# Fitting a nanobody to virulence-associated protein a

How can one binder suit a surface that mixes charge with grease? This site on virulence-associated protein a, from Hyphomicrobiales, combines glutamate-rich helical surface, nonpolar side chains and an N-terminal loop. Burying nonpolar atoms usually helps binding, while burying a charge without a partner is costly.

Target: MKNYIAIHPGEILREEYLKEYALSAYALAKALNVPRTRIERIVAENSRITPDTALRLASFFDTTAEFWLNMQAAYDVSVLQAEKADEFSKISKFECRV

Starting nanobody: QVKLQESGGGLVQPGGSLRLSCASSVPVSRIIRVGWYRQAPGKQRELVAGIRRSGDTYYADSVKGRFTISRDDAKNTVFLQMNSLTTEDTAVYYCNANLLENGRLLNYWGQGTQVTVSS

A model of the two together, with the target as the first chain:
């Protein structure tokens, strides 16, 4: 079982931004003009950060959207590698015929 | 580049104790979280314990009550105290750290230290 799972970006949002600045998920959702449940699910690590959310977070916290999206991509890849490594290992490497 | 150096592994009898250390080349107070992972032969790497920058700790169910993770900021070191060891705890133990730097989440691994529990 390949159980290394990369940090979920929701953990970063919760621990390094919301807790650091004493912001609730409700207050953040209001500031970003999104439903409260969107932020709640992200910080619970039950939902992805989409490009729309990443752009809003980038504007509000003065980050890049790529900061959030790259963490999300790394998390998603780590989950799939843990779940489907055998399936991916069966794909033959491209071989260019001379 | 952040360097992590594990130490404190070795051979111990069942019921014994070991204390693992993970020394960091950067202040551990700057690290978002430090985790201990382990990998037994023929098995996948699994989370053992972690400590966040806030001081919050978390543990795999299999080690709760037996293992304690702690951090010493003055020594730039994270410790894993392992008590009541069993043969099921035999593995290579790896230190892992996450750091935010220059707008990126960075991930670092140590080289590992062997823990062997056998009678």
């Amino acid at each position: 079982m390949k159980n290394y799972i990369a940090i979920h970006p929701g953990e970063i949002l919760r621990e390094e931004y919301l807790k650091e600045y004493a912001l609730s998920a409700y207050a953040l959702a209001k500031a970003l003009n999104v439903p409260r449940t969107r932020i709640e699910r992200i910080v619970a690590e039950n939902s992805r950060i989409t490009p729309d959310t990443a752009l809003r977070l980038a504007s509000f916290f003065d980050t890049t959207a790529e900061f959030w999206l790259n963490m999300q991509a790394a998390y998603d890849v780590s989950v799939l590698q843990a779940e489907k490594a055998d399936e991916f290992s069966k794909i033959s490497k491209f071989e260019c015929r001379v | 580049q952040v360097k992590l150096q594990e130490s404190g592994g070795g051979l111990v009898q069942p019921g014994g104790s070991l204390r693992l250390s993970c020394a960091s080349s950067v202040p551990v107070s700057r690290i978002i979280r430090v985790g201990w992972y382990r990998q037994a032969p023929g098995k996948q790497r699994e989370l053992v314990a972690g400590i966040r920058r806030s001081g919050d700790t978390y543990y795999a169910d299999s080690v709760k009550g037996r293992f304690t993770i702690s951090r010493d900021d003055a020594k730039n070191t994270v410790f894993l105290q392992m008590n009541s060891l069993t043969t099921e705890d035999t593995a290579v133990y790896y230190c892992n750290a996450n750091l935010l730097e220059n707008g990126r989440l960075l991930n670092y691994w140590g080289q590992g230290t062997q823990v062997t529990v056998s009678s």

Numbering is sequential along each chain, and residues are the nanobody's unless marked as the target's. All structures and binding outcomes here are computed estimates, and none has been measured. Each mutant is made from, and compared with, the best design so far.

## Mutant 1

Problem: What does D56N in CDR2 do?

Solution: It is predicted to destabilize the complex. D56 forms a salt bridge with target K19, despite lying near target E15. Neutral asparagine keeps no steady contact, so the bridge probably outweighs the repulsion.

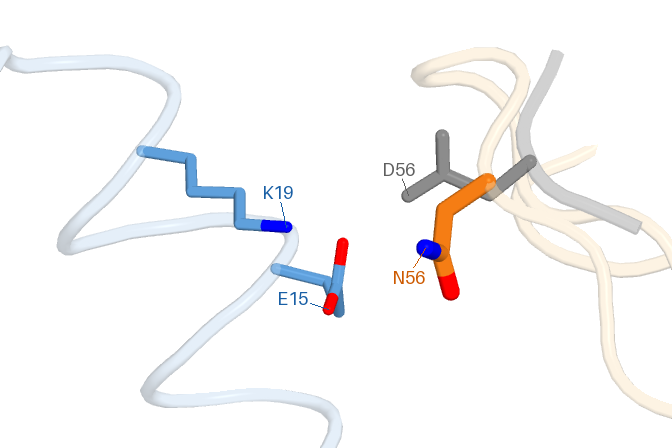
D56N near target E15 and K19, with the old side chain gray, the new one orange and target residues blue. Each close-up shows one of several predicted models, with close polar atoms joined by dashes; the text follows the consensus of the predictions, so the two can differ.

## Mutant 2

Problem: How does I32V in CDR1 fare?

Solution: It is computed to be favorable and is carried forward. Valine, one carbon smaller, still rests against target I12 and E16, while R52 gains packing with target E11. The smaller residue may let its neighbors settle closer.

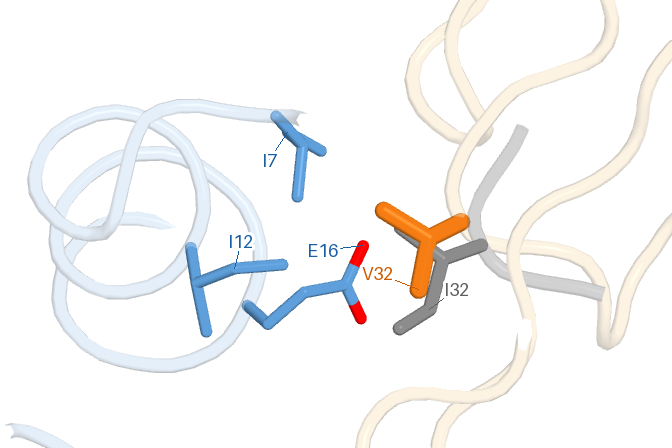
I32V with target I7, I12 and E16.

## Mutant 3

Problem: What follows from R52S in CDR2 plus N96F in CDR3?

Solution: The pair is predicted to destabilize the complex greatly. Serine gives up arginine's salt bridge to target E11 and packing with target E15. Phenylalanine presses against target Y4 and I5, where asparagine only grazed target Y4. Either mutation could be responsible.

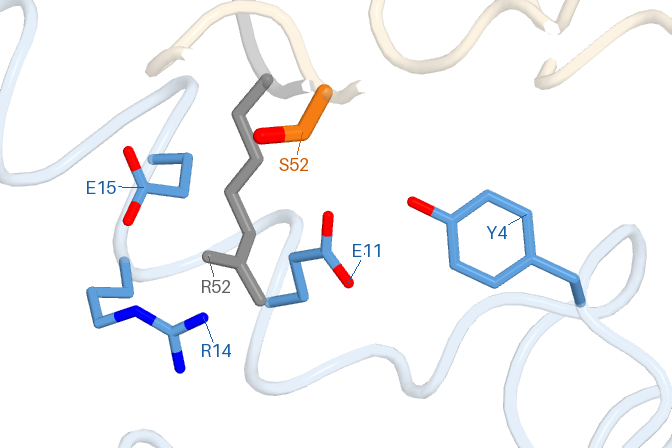
R52S with target Y4, E11, R14 and E15.

## Mutant 4

Problem: What about N96F alone?

Solution: This is computed to be strongly unfavorable. The ring reaches target I5, but Y37 leaves target Y4, V32 leaves target I12, and R33 loses packing with target E11. Bulk here seems to disturb the surrounding fit.

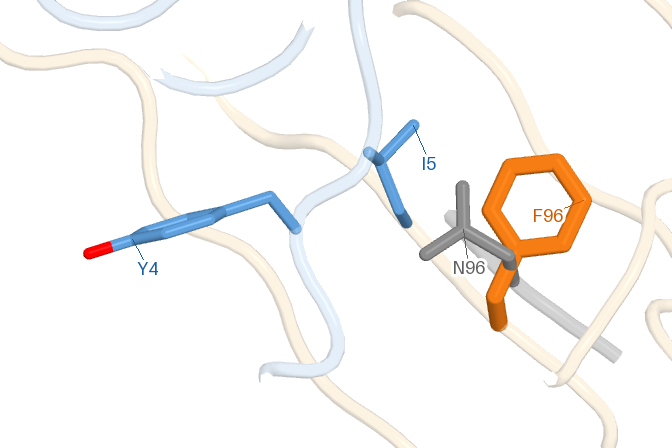
N96F beside target Y4 and I5.

## Mutant 5

Problem: What is the effect of S54G in CDR2?

Solution: The mutation is predicted to destabilize the complex. Serine hydrogen-bonds to target E15, whereas glycine has no hydroxyl and makes no lasting contact. Added loop flexibility may also cost something.

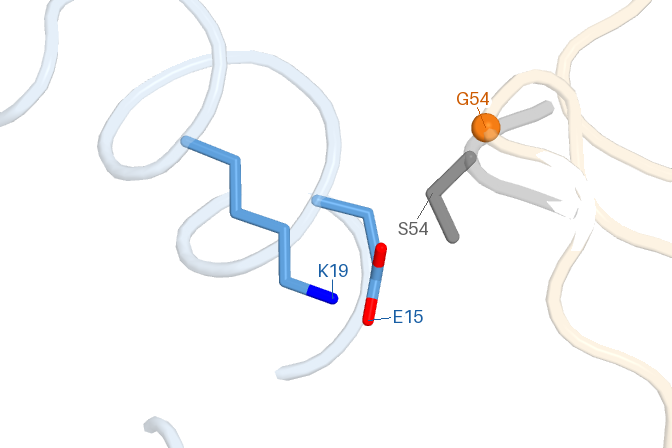
S54G near target E15 and K19.

## Mutant 6

Problem: How do R53Y in CDR2 and N98W in CDR3 perform together?

Solution: They are computed to be highly unfavorable. Tryptophan adds packing on target A6 and I7, but tyrosine cannot reproduce arginine's salt bridges to target E16 and E20. Lost charge pairing is a plausible, unisolated cause.

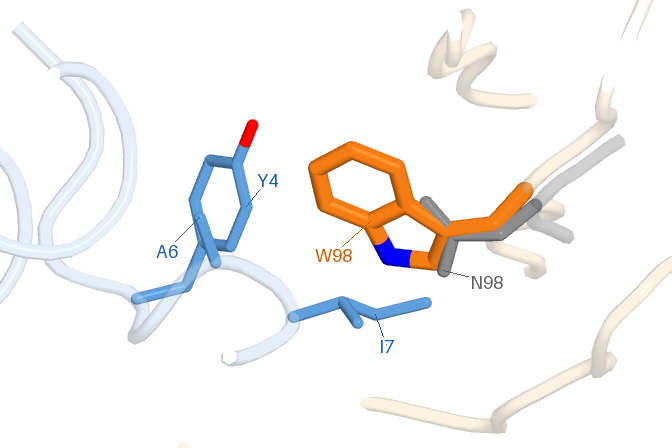
N98W with target Y4, A6 and I7.

## Mutant 7

Problem: What happens with V32Y?

Solution: Tyrosine is predicted to destabilize the complex. It extends valine's contacts to target I7 and E15 and hydrogen-bonds to target E11. However, R33 and R52 lose packing with target E11, and R53 loses its bridge to target E20. The ring apparently gains at its neighbors' expense.

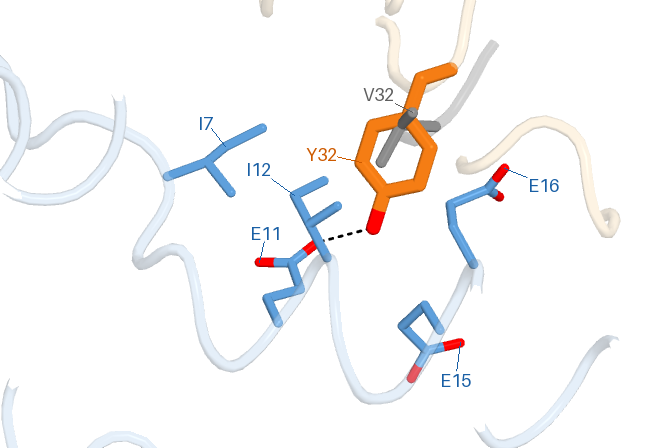
V32Y among target I7, E11, I12, E15 and E16.

## Mutant 8

Problem: What comes of I31L in CDR1 with G103L in CDR3?

Solution: The pair is predicted to stabilize the complex, and both mutations are kept. G103 only brushes target F67, whereas leucine lies against target T63 and F67. Covering that nonpolar surface is the likelier explanation, since neither residue at 31 holds a target contact, but the mutations are not tested separately.

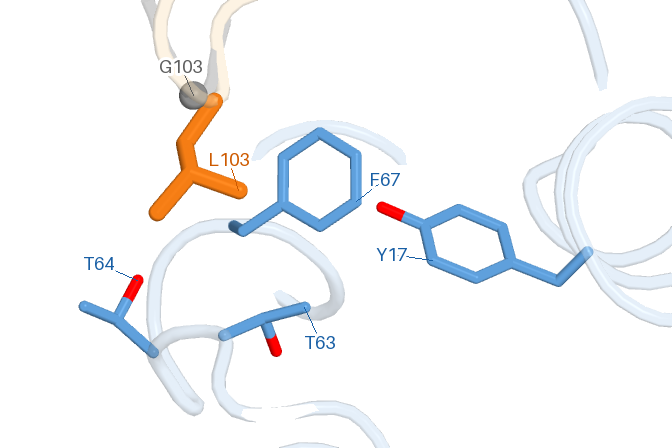
G103L with target Y17, T63, T64 and F67.

## Mutant 9

Problem: How does D56Y combine with N96D?

Solution: The combination is computed to be very unfavorable. Tyrosine forfeits the bridge to target K19, and R33 loses its bridge to target E11. D96, like asparagine, scarcely reaches target Y4, adding a charge with no evident partner.

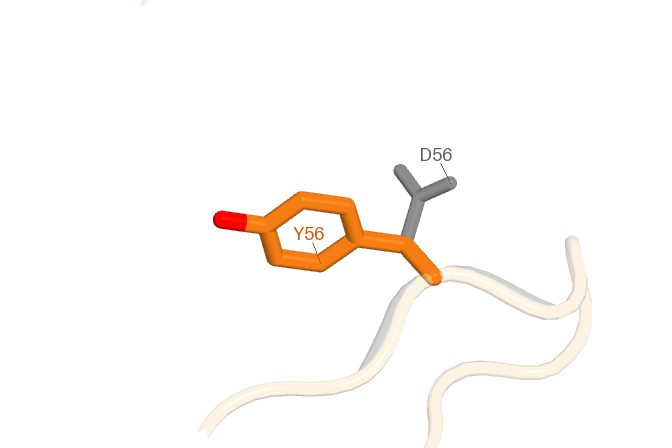
D56Y, with the old binder laid onto the new pose and no target residue close enough to draw.

## Mutant 10

Problem: What do D56Q and L103F do?

Solution: Together they are predicted to destabilize the complex severely. Phenylalanine meets the same target residues as leucine, T63 and F67, while glutamine only skims target K19. Every replacement of D56 removes the charge and the bridge, which may explain part of the loss.

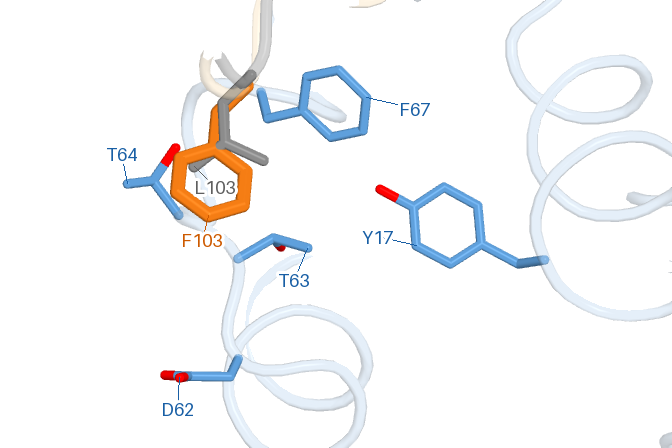
L103F near target Y17, T63, T64 and F67.

## Mutant 11

Problem: What results from R52H with L100M in CDR3?

Solution: The result is computed to be strongly unfavorable. Histidine replaces the salt bridge to target E11 with a hydrogen bond. Methionine keeps leucine's contact with target F67 but loses target E16. Both changes could contribute.

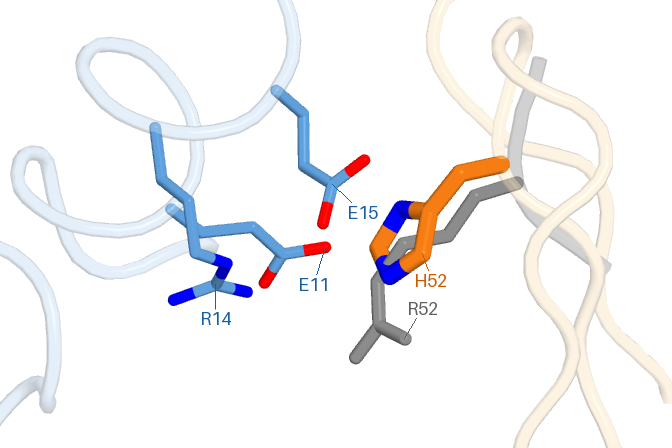
R52H with target E11, R14 and E15.

## Mutant 12

Problem: And R52H by itself?

Solution: It is predicted to destabilize the complex, though less than with L100M. Histidine still packs against target E11 and E15, but is mostly neutral. Arginine's bridge to target E11 therefore seems worth its closeness to positive target R14.

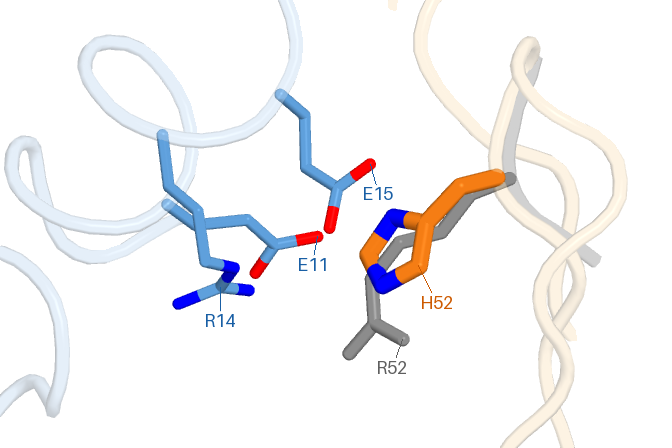
R52H beside target E11, R14 and E15.

## Mutant 13

Problem: What if V32I accompanies R52H?

Solution: This is computed to be much less favorable than the best design so far. Histidine again lacks the bridge, while isoleucine, like valine, touches target E16. The larger loss than with R52H alone supports valine at 32, though the contacts do not show why.

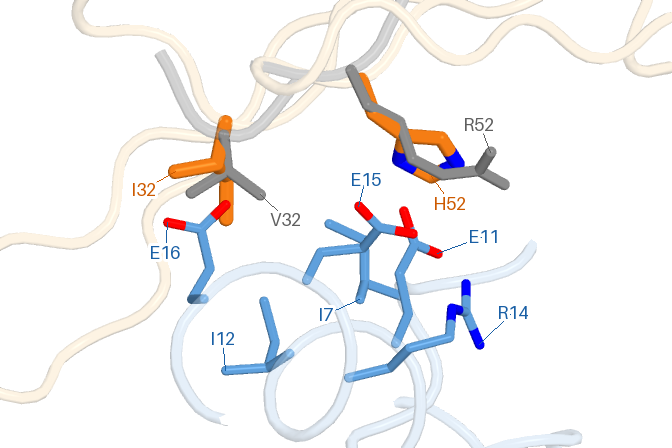
R52H and V32I with target E11, I12, E15 and E16.

## Mutant 14

Problem: How does L100N fare?

Solution: It is predicted to destabilize the complex. Asparagine stays against target F67 but loses target E16. Methionine loses that contact too, suggesting that leucine's shape matters as well as its nonpolar character.

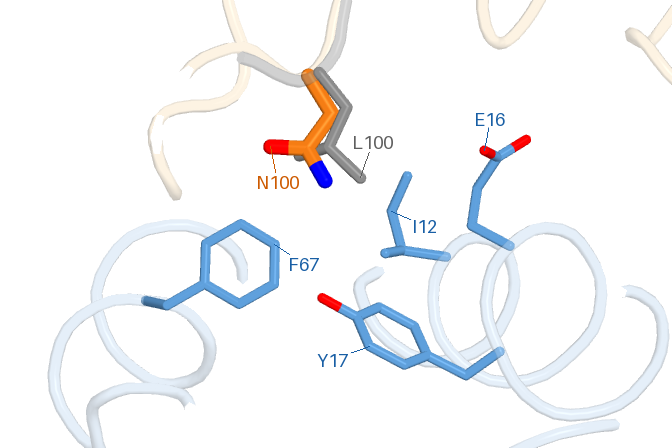
L100N with target I12, E16, Y17 and F67.

## Mutant 15

Problem: What do R52P and N96S do together?

Solution: They are computed to be unfavorable. Proline retains packing with target E15 but abandons target E11, and serine loses the faint contact with target Y4. Y58 picks up a hydrogen bond to target E11, apparently too little to compensate.

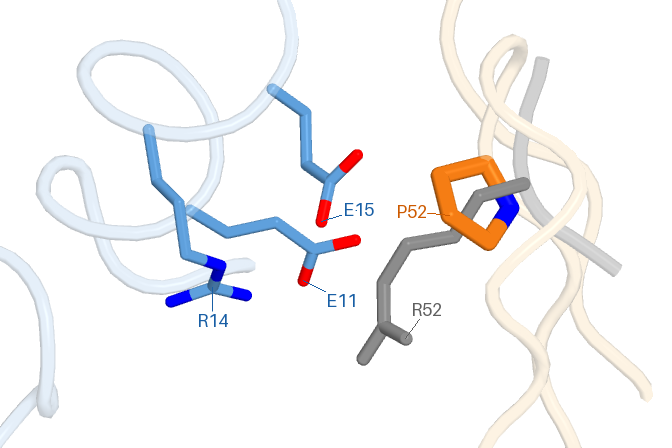
R52P near target E11, R14 and E15.

## Mutant 16

Problem: What follows from R52N with L103I?

Solution: A large destabilization of the complex is predicted. Isoleucine adds target T64 to leucine's contacts, but asparagine hardly reaches target E11 or E15. R33 also loses its bridge, leaving target E11 without either arginine partner, a likely contributor.

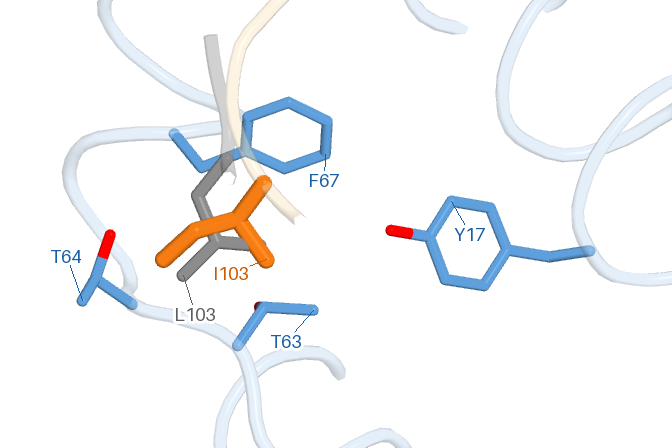
L103I with target Y17, T63, T64 and F67.

## Mutant 17

Problem: What is the effect of R33V in CDR1 with Y58E in CDR2?

Solution: The pair is predicted to stabilize the complex and is carried forward. Valine gives up the bridge to target E11 but packs on target I5 as well as I7. Glutamate forms a salt bridge with target K2, where tyrosine had no steady contact. The pose shifts, bringing V32 onto target I7 and I12. Nonpolar packing and the new charge pair may both help.

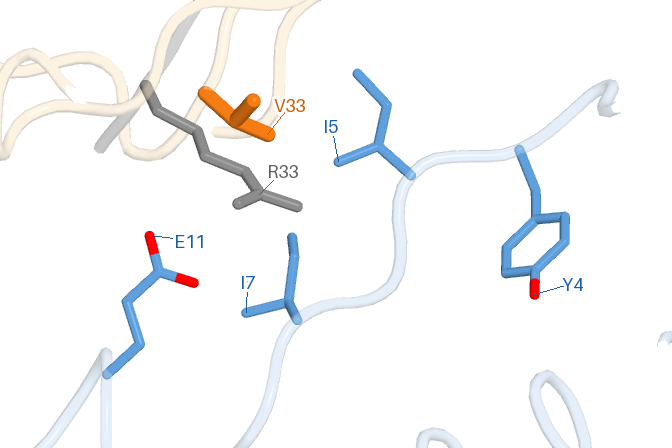
R33V with target Y4, I5, I7 and E11.

## Mutant 18

Problem: How do L103T and L105Y in CDR3 perform?

Solution: They are computed to be highly unfavorable. Threonine keeps target T63 but loses target F67. Tyrosine retains target I7 and adds target M71, while V32 loses target I7 and R53 its bridge to target E20. Uncovering the phenylalanine and crowding by tyrosine are both possible causes.

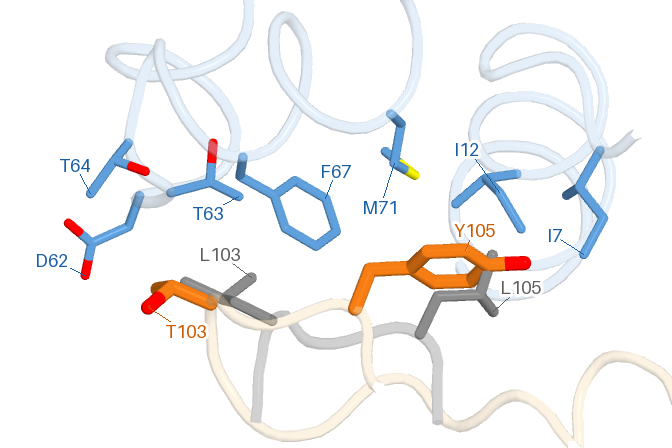
L103T and L105Y with target I7, T63, F67 and M71.

## Mutant 19

Problem: What does E58N do?

Solution: It is predicted to destabilize the complex. Asparagine touches target M1 but loses the bridge to target K2, and framework residues Y37, E46 and L47 lose packing with the target's N-terminus. The charge pair probably helps hold that segment in place.

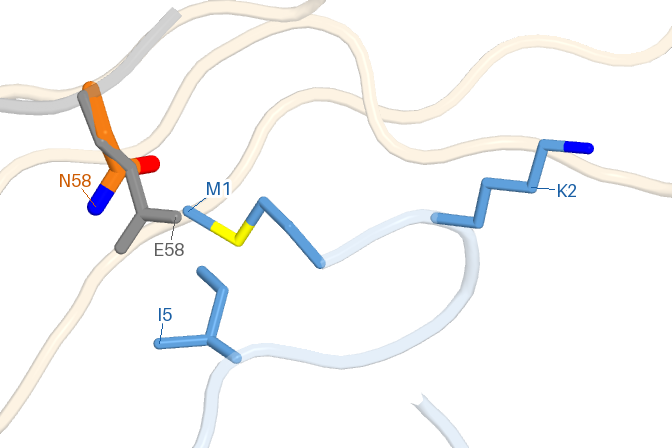
E58N with target M1, K2 and I5.

## What this target wants

The best design overall is mutant 17, carrying I31L, I32V, R33V, Y58E and G103L. Its modelled interface is confident, and it is computed to be far more favorable than the start.

Final nanobody: QVKLQESGGGLVQPGGSLRLSCASSVPVSRLVVVGWYRQAPGKQRELVAGIRRSGDTEYADSVKGRFTISRDDAKNTVFLQMNSLTTEDTAVYYCNANLLENLRLLNYWGQGTQVTVSS

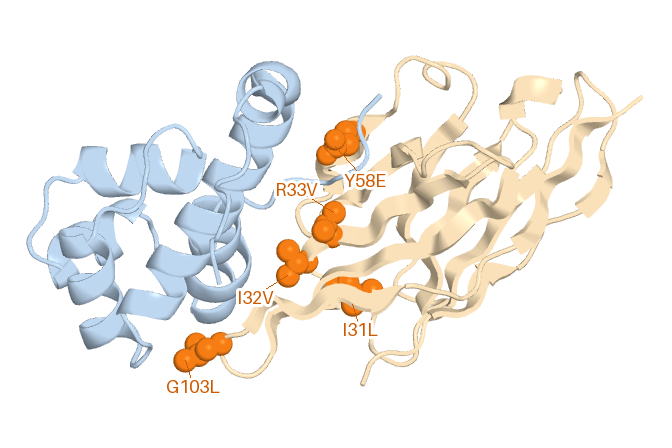
The final complex, with the target pale blue, the binder pale orange and side chains that differ from the start as orange spheres.

The predictions favor matched charges around compact nonpolar packing. R52 pairs with target E11, R53 with target E16 and E20, and E58 with target K2. V32 and V33 cover target I5, I7 and I12, with N98 and L105 also against target I7. L100 and L103 share target F67, while framework Y37, E46 and L47 hold the target's N-terminus. S54 and D56 are favored in the earlier pose, although neither makes a notable contact in the final one.

The predictions argue against neutralizing positions 52, 56 or 58, placing aromatic rings at 32 or 96, and making 100 polar. Extra contacts tend not to pay when they displace good ones nearby.